# Nanobody design against a bacterial KTSC domain-containing protein

Target sequence: MLLKRVVQLDDNGVEDVIEAIYDSSNLLKTTYLPKQQILYIYFKKGVVYSYYNVDKAVYTEFETAESQGTYHNKNFKNNNKYPYSKEFKMLNFEIQNINEEIEEALKNKLSQSNNG

Starting nanobody, numbered sequentially like the target: QVQLVESGGGSVQAGGSLRLSCAASGSISDIRILGWFRQAPGKEREGVAALDIKKGRTYYANSVKGRFTVSLDNAKNTVYLQMNSLKPEDTALYYCAALRSFFTTPLSPIFYKYWGQGTQVTVSA

Backbone model:
């Protein structure tokens, strides 16, 4: 489930980077580059993968899916339409920093739901 | 656009110190993270130190903890890397980089959009 997203625009006001964090059993975060059609997925175990040829419509389906983990397994994994690379493994503090952002976003979401 | 200009590189003997500067200019009001990276010949570019401007939090590679300090002068829009107890292994081309994103891995170079030209640091035995 999407918790929070941030968009960075280029100097011409066009979407350049979209970052999002999720409440998911398998993944923490994504970085999406709309111009390059590259989706980076940050998994809970710390490995980061890139997927290529991910147009914005497909990215939007992923971002809004009920389960990002299920969407990844059904649509990206083992699919020649989306070539992929293993990019790097995050350092422990980097994983912890993302988890802190997720925990903060979960608290804000629960607070808004309980008050509203 | 964001422009980053490094300075302060040079040659020093092992055990010595250097201070690198990175002056930022252009559309910099929403820069979130400033980072220092280095690349030695035949090696991949690696994260050295970074500063999350919003949270004031600093990050260091294990190889430089206790020896290097990153800091920011907001009035001058300049980030510094103070390098103490330098070793020959610290010899590299050092880059300043900047990132607007909110959620990032601050020592991973892959998502930094803005880069300086680099400044050479050479540490002789």
């Amino acid at each position: 489930m999407l918790l929070k997203r941030v968009v960075q625009l280029d100097d011409n006001g066009v979407e350049d980077v979209i970052e999002a964090i999720y409440d998911s059993s398998n993944l923490l975060k994504t970085t999406y580059l709309p111009k390059q059609q590259i989706l980076y997925i940050y998994f809970k175990k710390g490995v980061v993968y890139s997927y290529y040829n991910v147009d914005k419509a497909v990215y939007t389906e992923f971002e809004t899916a009920e389960s990002q983990g299920t969407y990844h397994n059904k649509n990206f994994k083992n699919n020649n339409k989306y070539p992929y690379s293993k990019e790097f493994k995050m350092l422990n503090f980097e994983i912890q920093n993302i988890n802190e952002e997720i925990e903060e976003a979960l608290k804000n979401k629960l607070s808004q739901s309980n008050n509203g | 656009q964001v422009q980053l200009v490094e300075s302060g590189g040079g040659s020093v003997q092992a055990g010595g110190s250097l201070r690198l500067s990175c002056a930022a200019s252009g559309s910099i009001s929403d820069i979130r993270i400033l980072g220092w990276f280095r690349q030695a010949p035949g090696k991949e570019r690696e994260g050295v130190a970074a500063l999350d401007i919003k949270k004031g939090r600093t990050y260091y590679a294990n190889s430089v903890k206790g020896r290097f300090t990153v800091s920011l002068d907001n009035a001058k829009n300049t980030v510094y890397l103070q390098m103490n107890s330098l070793k020959p292994e610290d010899t590299a081309l050092y880059y300043c980089a900047a990132l607007r994103s909110f959620f990032t891995t601050p020592l991973s170079p892959i998502f930094y959009k803005y880069w300086g030209q680099g400044t050479q640091v050479t540490v002789s035995a």

All structures here, and every gain, loss or tie in binding, are computed rather than measured.

## CDR3 and the target's strands and helix

Round 1 puts leucine in place of the binder's Arg100, aspartate in place of Thr104, asparagine in place of Thr105 and arginine in place of Pro106. Predicted binding is weaker. Originally, Arg100 lies against target Gln8, Thr105 against target Tyr42, Met90 and Glu94, and Pro106 against Glu94. The variant has no reliable pose, so the cause is unclear.

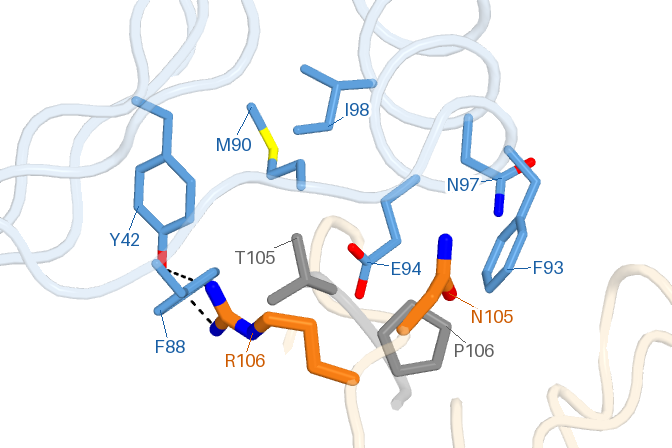
Asn105 and Arg106 near target Tyr42, Met90 and Glu94, with old side chains gray, new ones orange and target residues blue. In every panel, a dashed line is a polar contact in that particular model; only those that persist from model to model count as bonds in the text.

Round 2 tries glycine in place of Thr105, and predicted affinity holds level. Glycine only grazes target Glu94, giving up Tyr42 and Met90. A new salt bridge from binder Lys54 to target Glu104 may offset the lost packing.

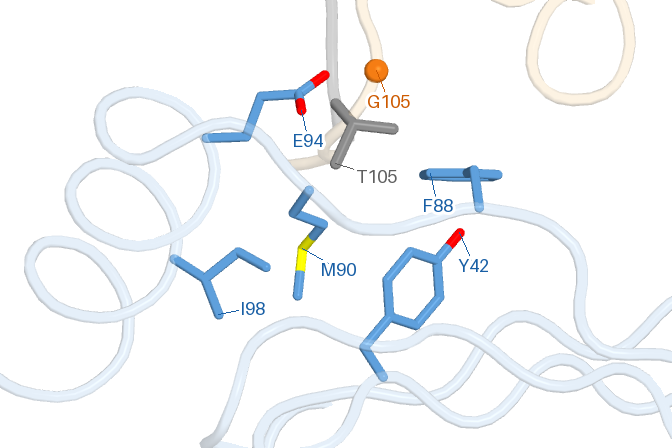
Glycine in place of Thr105, with target Tyr42, Met90 and Glu94.

Round 3, with valine in place of Pro106, scores level with the starting design. The side chain trades target Glu94 for Phe93, a reasonable partner for a small hydrophobic group. The starting design remains the current lead.

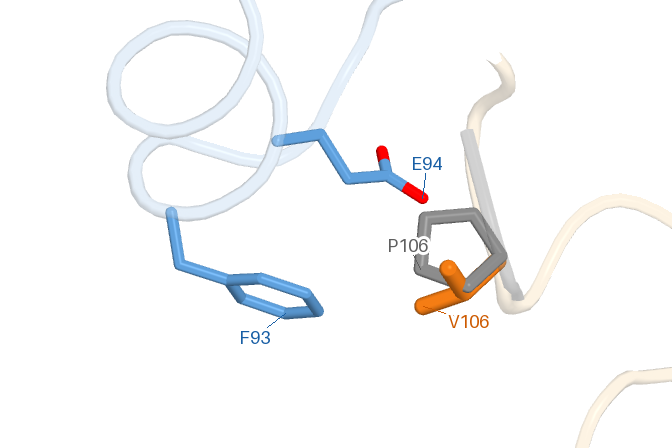
Valine in place of Pro106, with target Phe93 and Glu94.

Round 4 brings lysine in place of Ser101, isoleucine in place of Phe102, arginine in place of Thr105 and tyrosine in place of Phe111. The set is predicted to impair binding. In the current lead, Ser101 hydrogen-bonds to target Glu19, Phe102 rests on target Lys4 and Val6, and Phe111 meets target Thr31, Tyr40, Tyr42 and Phe88. The variant's placement is too uncertain to say what becomes of these contacts.

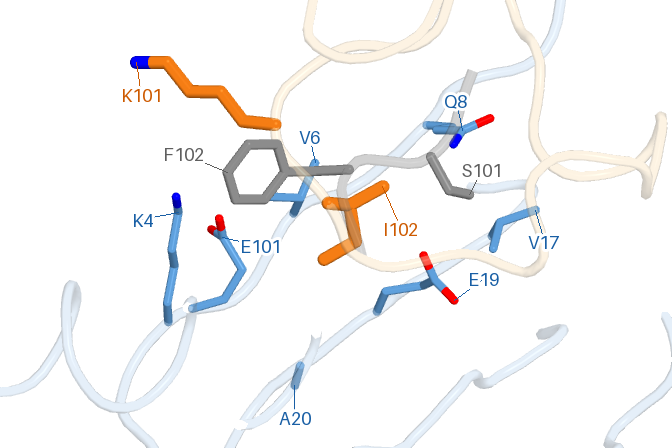
Lys101 and Ile102 near target Lys4, Val6 and Glu19.

Round 5 has arginine in place of Ser101, tyrosine in place of Phe102, serine in place of Thr104 and glutamine in place of Ser108. Predicted affinity rises sharply, and this becomes the current lead. The pose shifts, with Arg101 hydrogen-bonding to target Gln8 instead of Glu19, and Tyr102 leaving the Lys4 and Val6 patch to hydrogen-bond with target Glu101 on the helix.

Where Thr104 made only glancing contact, Ser104 hydrogen-bonds to target Lys29, packs against Ile98 and makes a backbone hydrogen bond with Asn97. Gln108 keeps the serine's contact with target Phe88 and adds a hydrogen bond to Glu94. This polar network plausibly outweighs losses such as binder Lys55's salt bridge to target Glu101, though no single mutation can be credited.

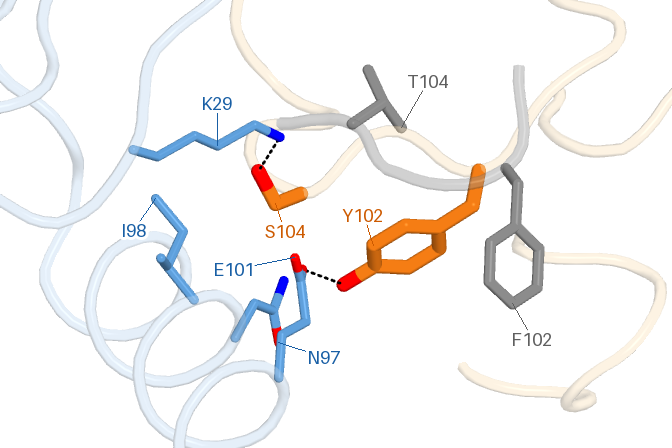
Tyr102 and Ser104 with target Lys29, Asn97, Ile98 and Glu101, the old binder laid onto the new pose.

## Around target Phe88, Met90 and Glu94

With valine in place of Thr105 in round 6, predicted binding is weaker. Both residues, which are similar in shape, sit against target Phe88, Met90 and Glu94, so local contacts do not explain the drop. Farther away, binder Arg101 gains a salt bridge to target Asp16, while Arg57 loses its bridge to target Glu100 and Tyr102 lets go of target Glu101.

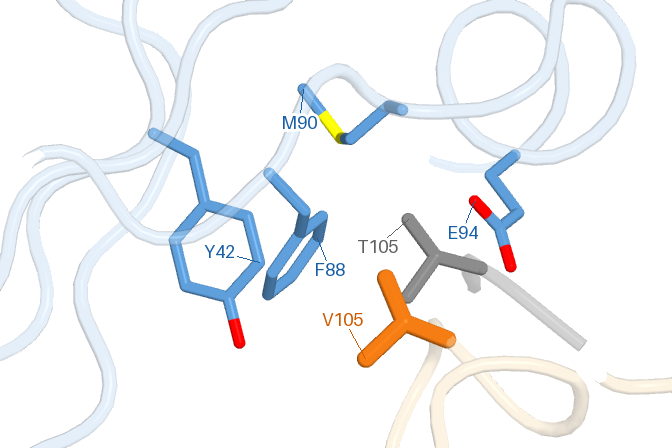
Valine in place of Thr105, with target Phe88, Met90 and Glu94.

Round 7 combines tryptophan in place of Tyr59 in CDR2, glutamine in place of Arg101, leucine in place of Gln108 and alanine in place of Phe111. It scores far below the current lead. In a shifted pose, position 59 leaves target Phe93, position 101 loses Gln8, and the small alanine no longer reaches Thr31 or Tyr40. Leu108 still touches target Phe88, but its side chain cannot hydrogen-bond to Glu94. Any of these losses could contribute.

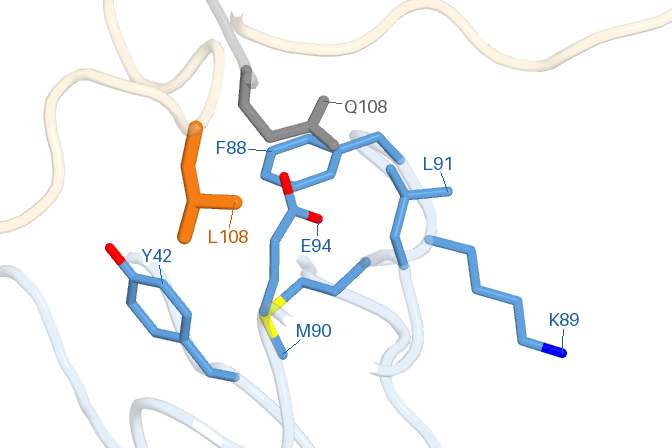
Leucine in place of Gln108, with target Phe88 and Glu94.

Round 8 tests glutamine in place of Tyr59, asparagine in place of Arg101, asparagine in place of Ser104 and phenylalanine in place of Thr105. Predicted affinity falls steeply. No dependable pose emerges. Larger residues at 104 and 105 might crowd the loop where it meets target Ile98 and Met90, but the other mutations could equally be responsible.

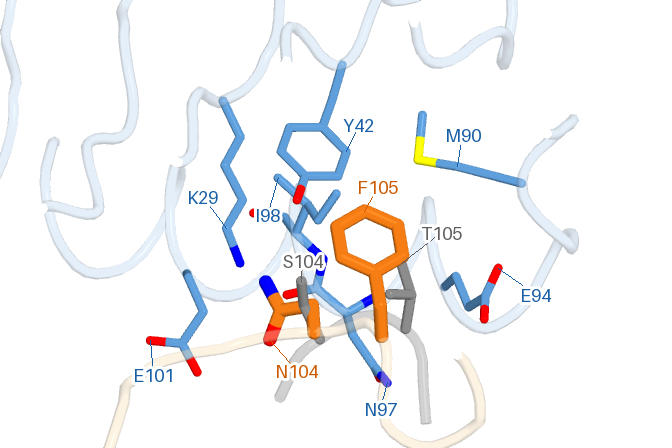
Asn104 and Phe105 near target Lys29, Met90, Glu94 and Ile98.

In round 9, isoleucine in place of Phe103 is predicted to improve binding greatly, and it is carried forward. The phenylalanine only brushes target Tyr42, and isoleucine has no lasting target contact, so direct contacts do not explain the gain. A smaller, branched residue may help the loop settle. In this design, binder Ile110 picks up target Glu87, and Arg101 lies along target Gln8 and Val17 with a salt bridge to Glu19.

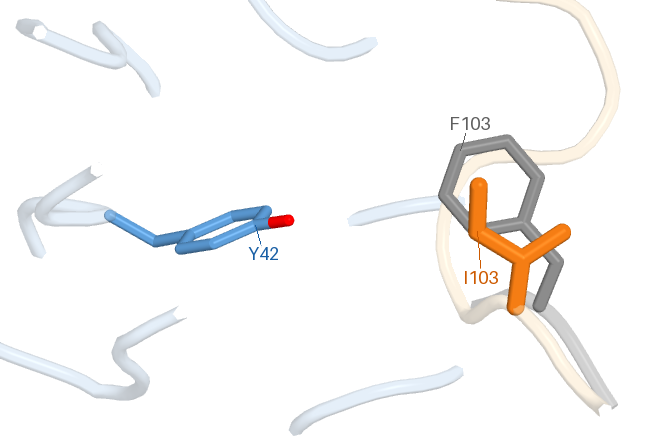
Isoleucine in place of Phe103, with target Tyr42.

Round 10 puts phenylalanine in place of Gln108, and predicted binding is much weaker. The ring keeps contact with target Phe88 and Glu94 and adds Met90, but the hydrogen bond to Glu94 is gone. This lone mutation suggests that a polar partner for the carboxylate matters more here than extra hydrophobic packing.

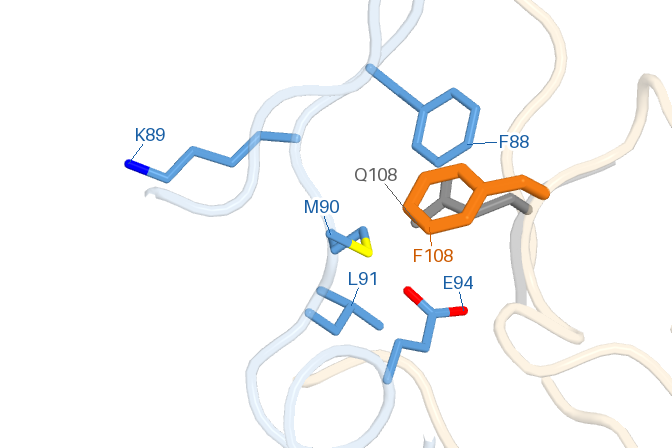
Phenylalanine in place of Gln108, with target Phe88, Met90 and Glu94.

## Around target Glu19, Lys29 and Glu101

Round 11 introduces valine in place of Ile33 in CDR1, glutamine in place of Leu99, glycine in place of Arg101 and phenylalanine in place of Tyr102. Predicted affinity drops a long way. Positions 33 and 99 have little target contact before or after. Glycine forfeits the salt bridge to target Glu19, while Phe102 still lies against target Glu101 but lacks the hydroxyl to hydrogen-bond with it. Binder Gln108 also disengages from target Glu94, so the cost may be spread across the loop.

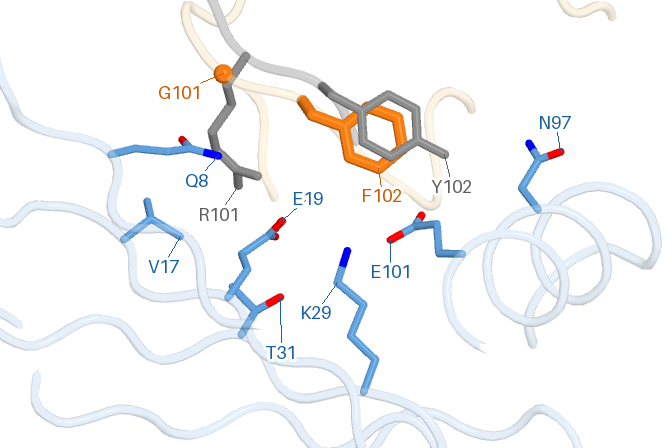
Gly101 and Phe102 with target Gln8, Val17, Glu19 and Glu101.

Round 12 uses lysine in place of Arg57, aspartate in place of Ser104, alanine in place of Pro106 and phenylalanine in place of Leu107. Together they are predicted to impair binding severely. In the current lead, Arg57 pairs with target Glu100, Ser104 hydrogen-bonds to target Lys29 and Glu101, and Pro106 and Leu107 cover target Phe93. Aspartate could be repelled by Glu101, but without a trustworthy pose that remains a guess.

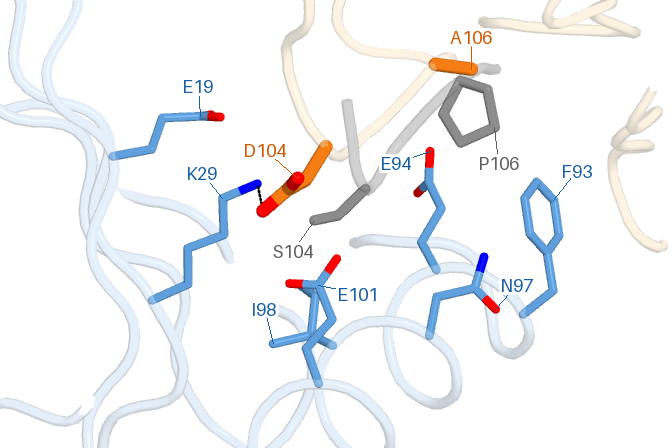
Asp104 and Ala106 near target Lys29, Phe93, Glu94 and Glu101.

## CDR3 along the helix, and positions outside the interface

Round 13 has tyrosine in place of Leu34, aspartate in place of Gly56, valine in place of Leu99 and valine in place of Thr105. Predicted binding is essentially unchanged, and the mutations are not kept. Positions 34, 56 and 99 have no steady hold on the target with either residue, and Val105 reproduces threonine's packing against target Phe88, Met90 and Glu94.

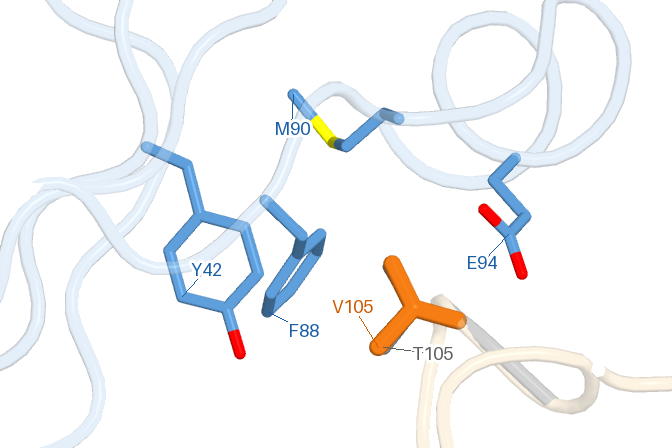
Valine in place of Thr105, with target Tyr42, Phe88, Met90 and Glu94.

Round 14 isolates valine in place of Thr105, which scores about even with the current lead. Valine keeps the same target neighbors and also reaches Tyr42. Threonine's hydroxyl appears dispensable in this design, although the same mutation lowered predicted affinity in round 6, before Ile103 was present. Thr105 stays.

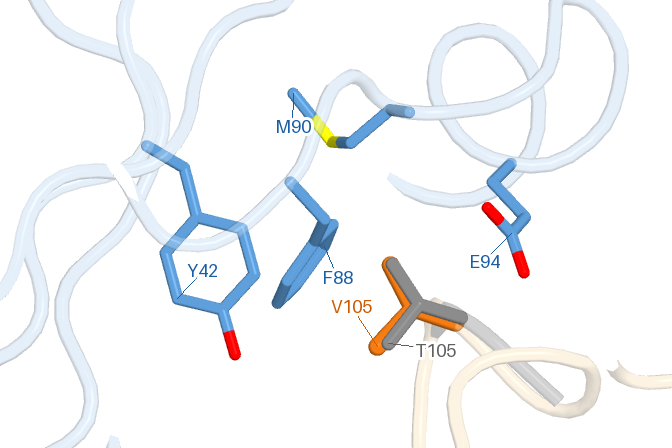
Val105 and the threonine it replaces, among target Tyr42, Phe88, Met90 and Glu94.

With methionine in place of Tyr102 in round 15, predicted affinity falls. Tyrosine both packs against target Glu101 and hydrogen-bonds to it, whereas methionine does neither and merely skims target Glu19. Binder Arg57's salt bridge to target Glu100 and Ser104's backbone hydrogen bond with target Asn97 also disappear, suggesting that tyrosine helps hold the binder against the helix.

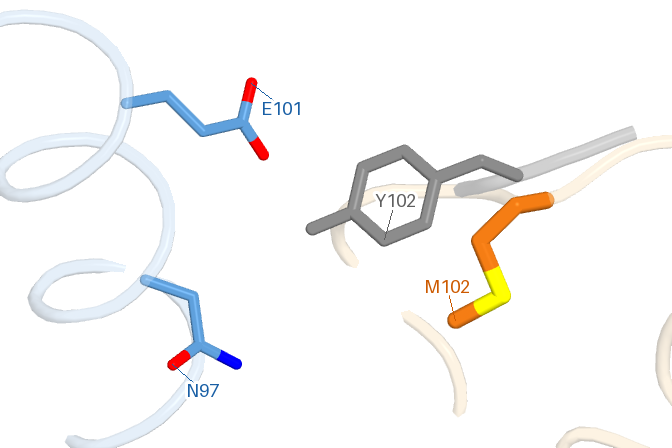
Methionine in place of Tyr102, with target Asn97 and Glu101.

Round 16 joins serine in place of Asp52, phenylalanine in place of Tyr102, valine in place of Thr105 and valine in place of Pro106. It scores far below the current lead. Position 52 stays clear of the target, and the valines maintain contact around target Met90 and Phe93. Phe102 loses target Glu101 altogether. That is a likely contributor given round 15, though it is not isolated here.

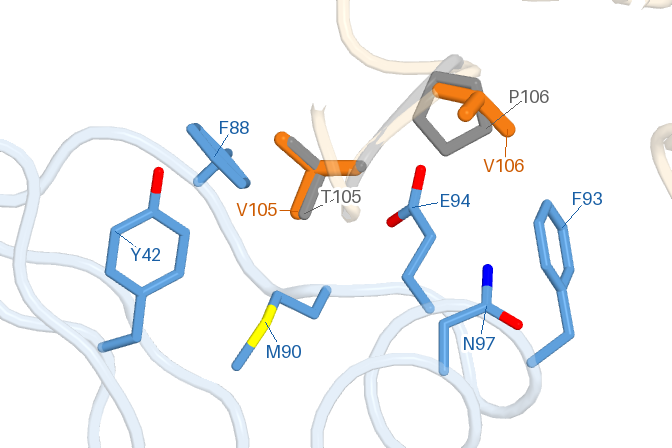
Val105 and Val106 with target Tyr42, Phe88, Met90, Phe93 and Glu94.

Round 17 sets phenylalanine in place of Leu34, valine in place of Thr105, valine in place of Pro106 and arginine in place of Gln108. Predicted binding is weaker. Arg108 turns glutamine's hydrogen bond with target Glu94 into a salt bridge and hydrogen-bonds to the backbone of target Lys89. However, Val106 lacks proline's packing against Glu94, and binder Ser104 loses its hydrogen bond to target Glu101. Phe34 stays off the target. The contacts do not single out a cause.

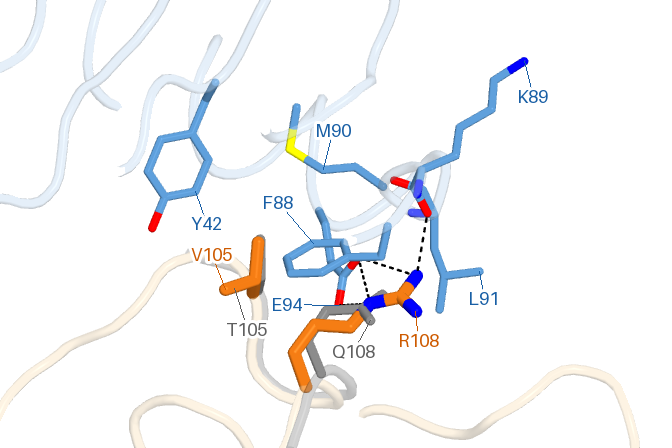
Arg108 and Val105 with target Phe88, Lys89, Met90 and Glu94.

## What the target wants from a binder

The best design comes from round 9 and carries Arg101, Tyr102, Ile103, Ser104 and Gln108. It has a confidently modelled interface and much stronger predicted binding than the starting nanobody.

Final sequence: QVQLVESGGGSVQAGGSLRLSCAASGSISDIRILGWFRQAPGKEREGVAALDIKKGRTYYANSVKGRFTVSLDNAKNTVYLQMNSLKPEDTALYYCAALRRYISTPLQPIFYKYWGQGTQVTVSA

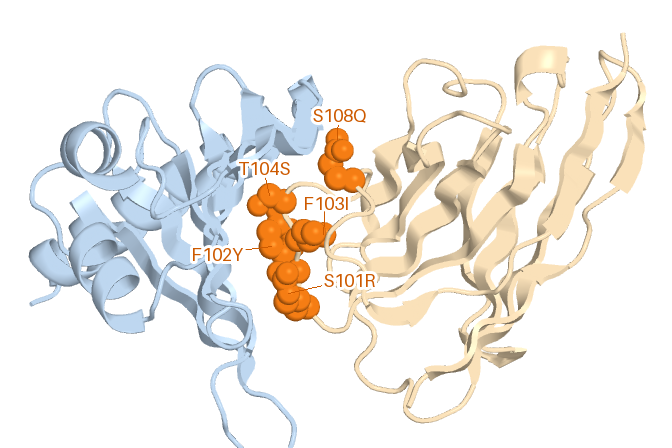
The final complex, with the target pale blue, the binder pale orange and side chains that differ from the start as orange spheres.

The predictions favor a CDR3 that offers hydrogen-bond donors to the target's glutamates. Single mutations support tyrosine at 102 for target Glu101 and glutamine at 108 for target Glu94. Arginine at 101 for target Glu19, a small hydroxyl side chain at 104 for target Lys29 and Glu101, and CDR2's Arg57 for target Glu100 complete the network, though none was tested alone.

Packing carries the rest of the modelled interface. Binder Tyr59, Pro106 and Leu107 cover target Phe93, Ile110 and Phe111 rest on target Tyr40, and a small branched residue suits position 105 beside target Phe88 and Met90. At 103, the predictions strongly prefer isoleucine to phenylalanine despite its lack of target contact.

They disfavor nonpolar replacements at 102 and 108, even when these add packing. Aspartate at 104 and large side chains at 105 also warrant caution, although both appeared only alongside other mutations.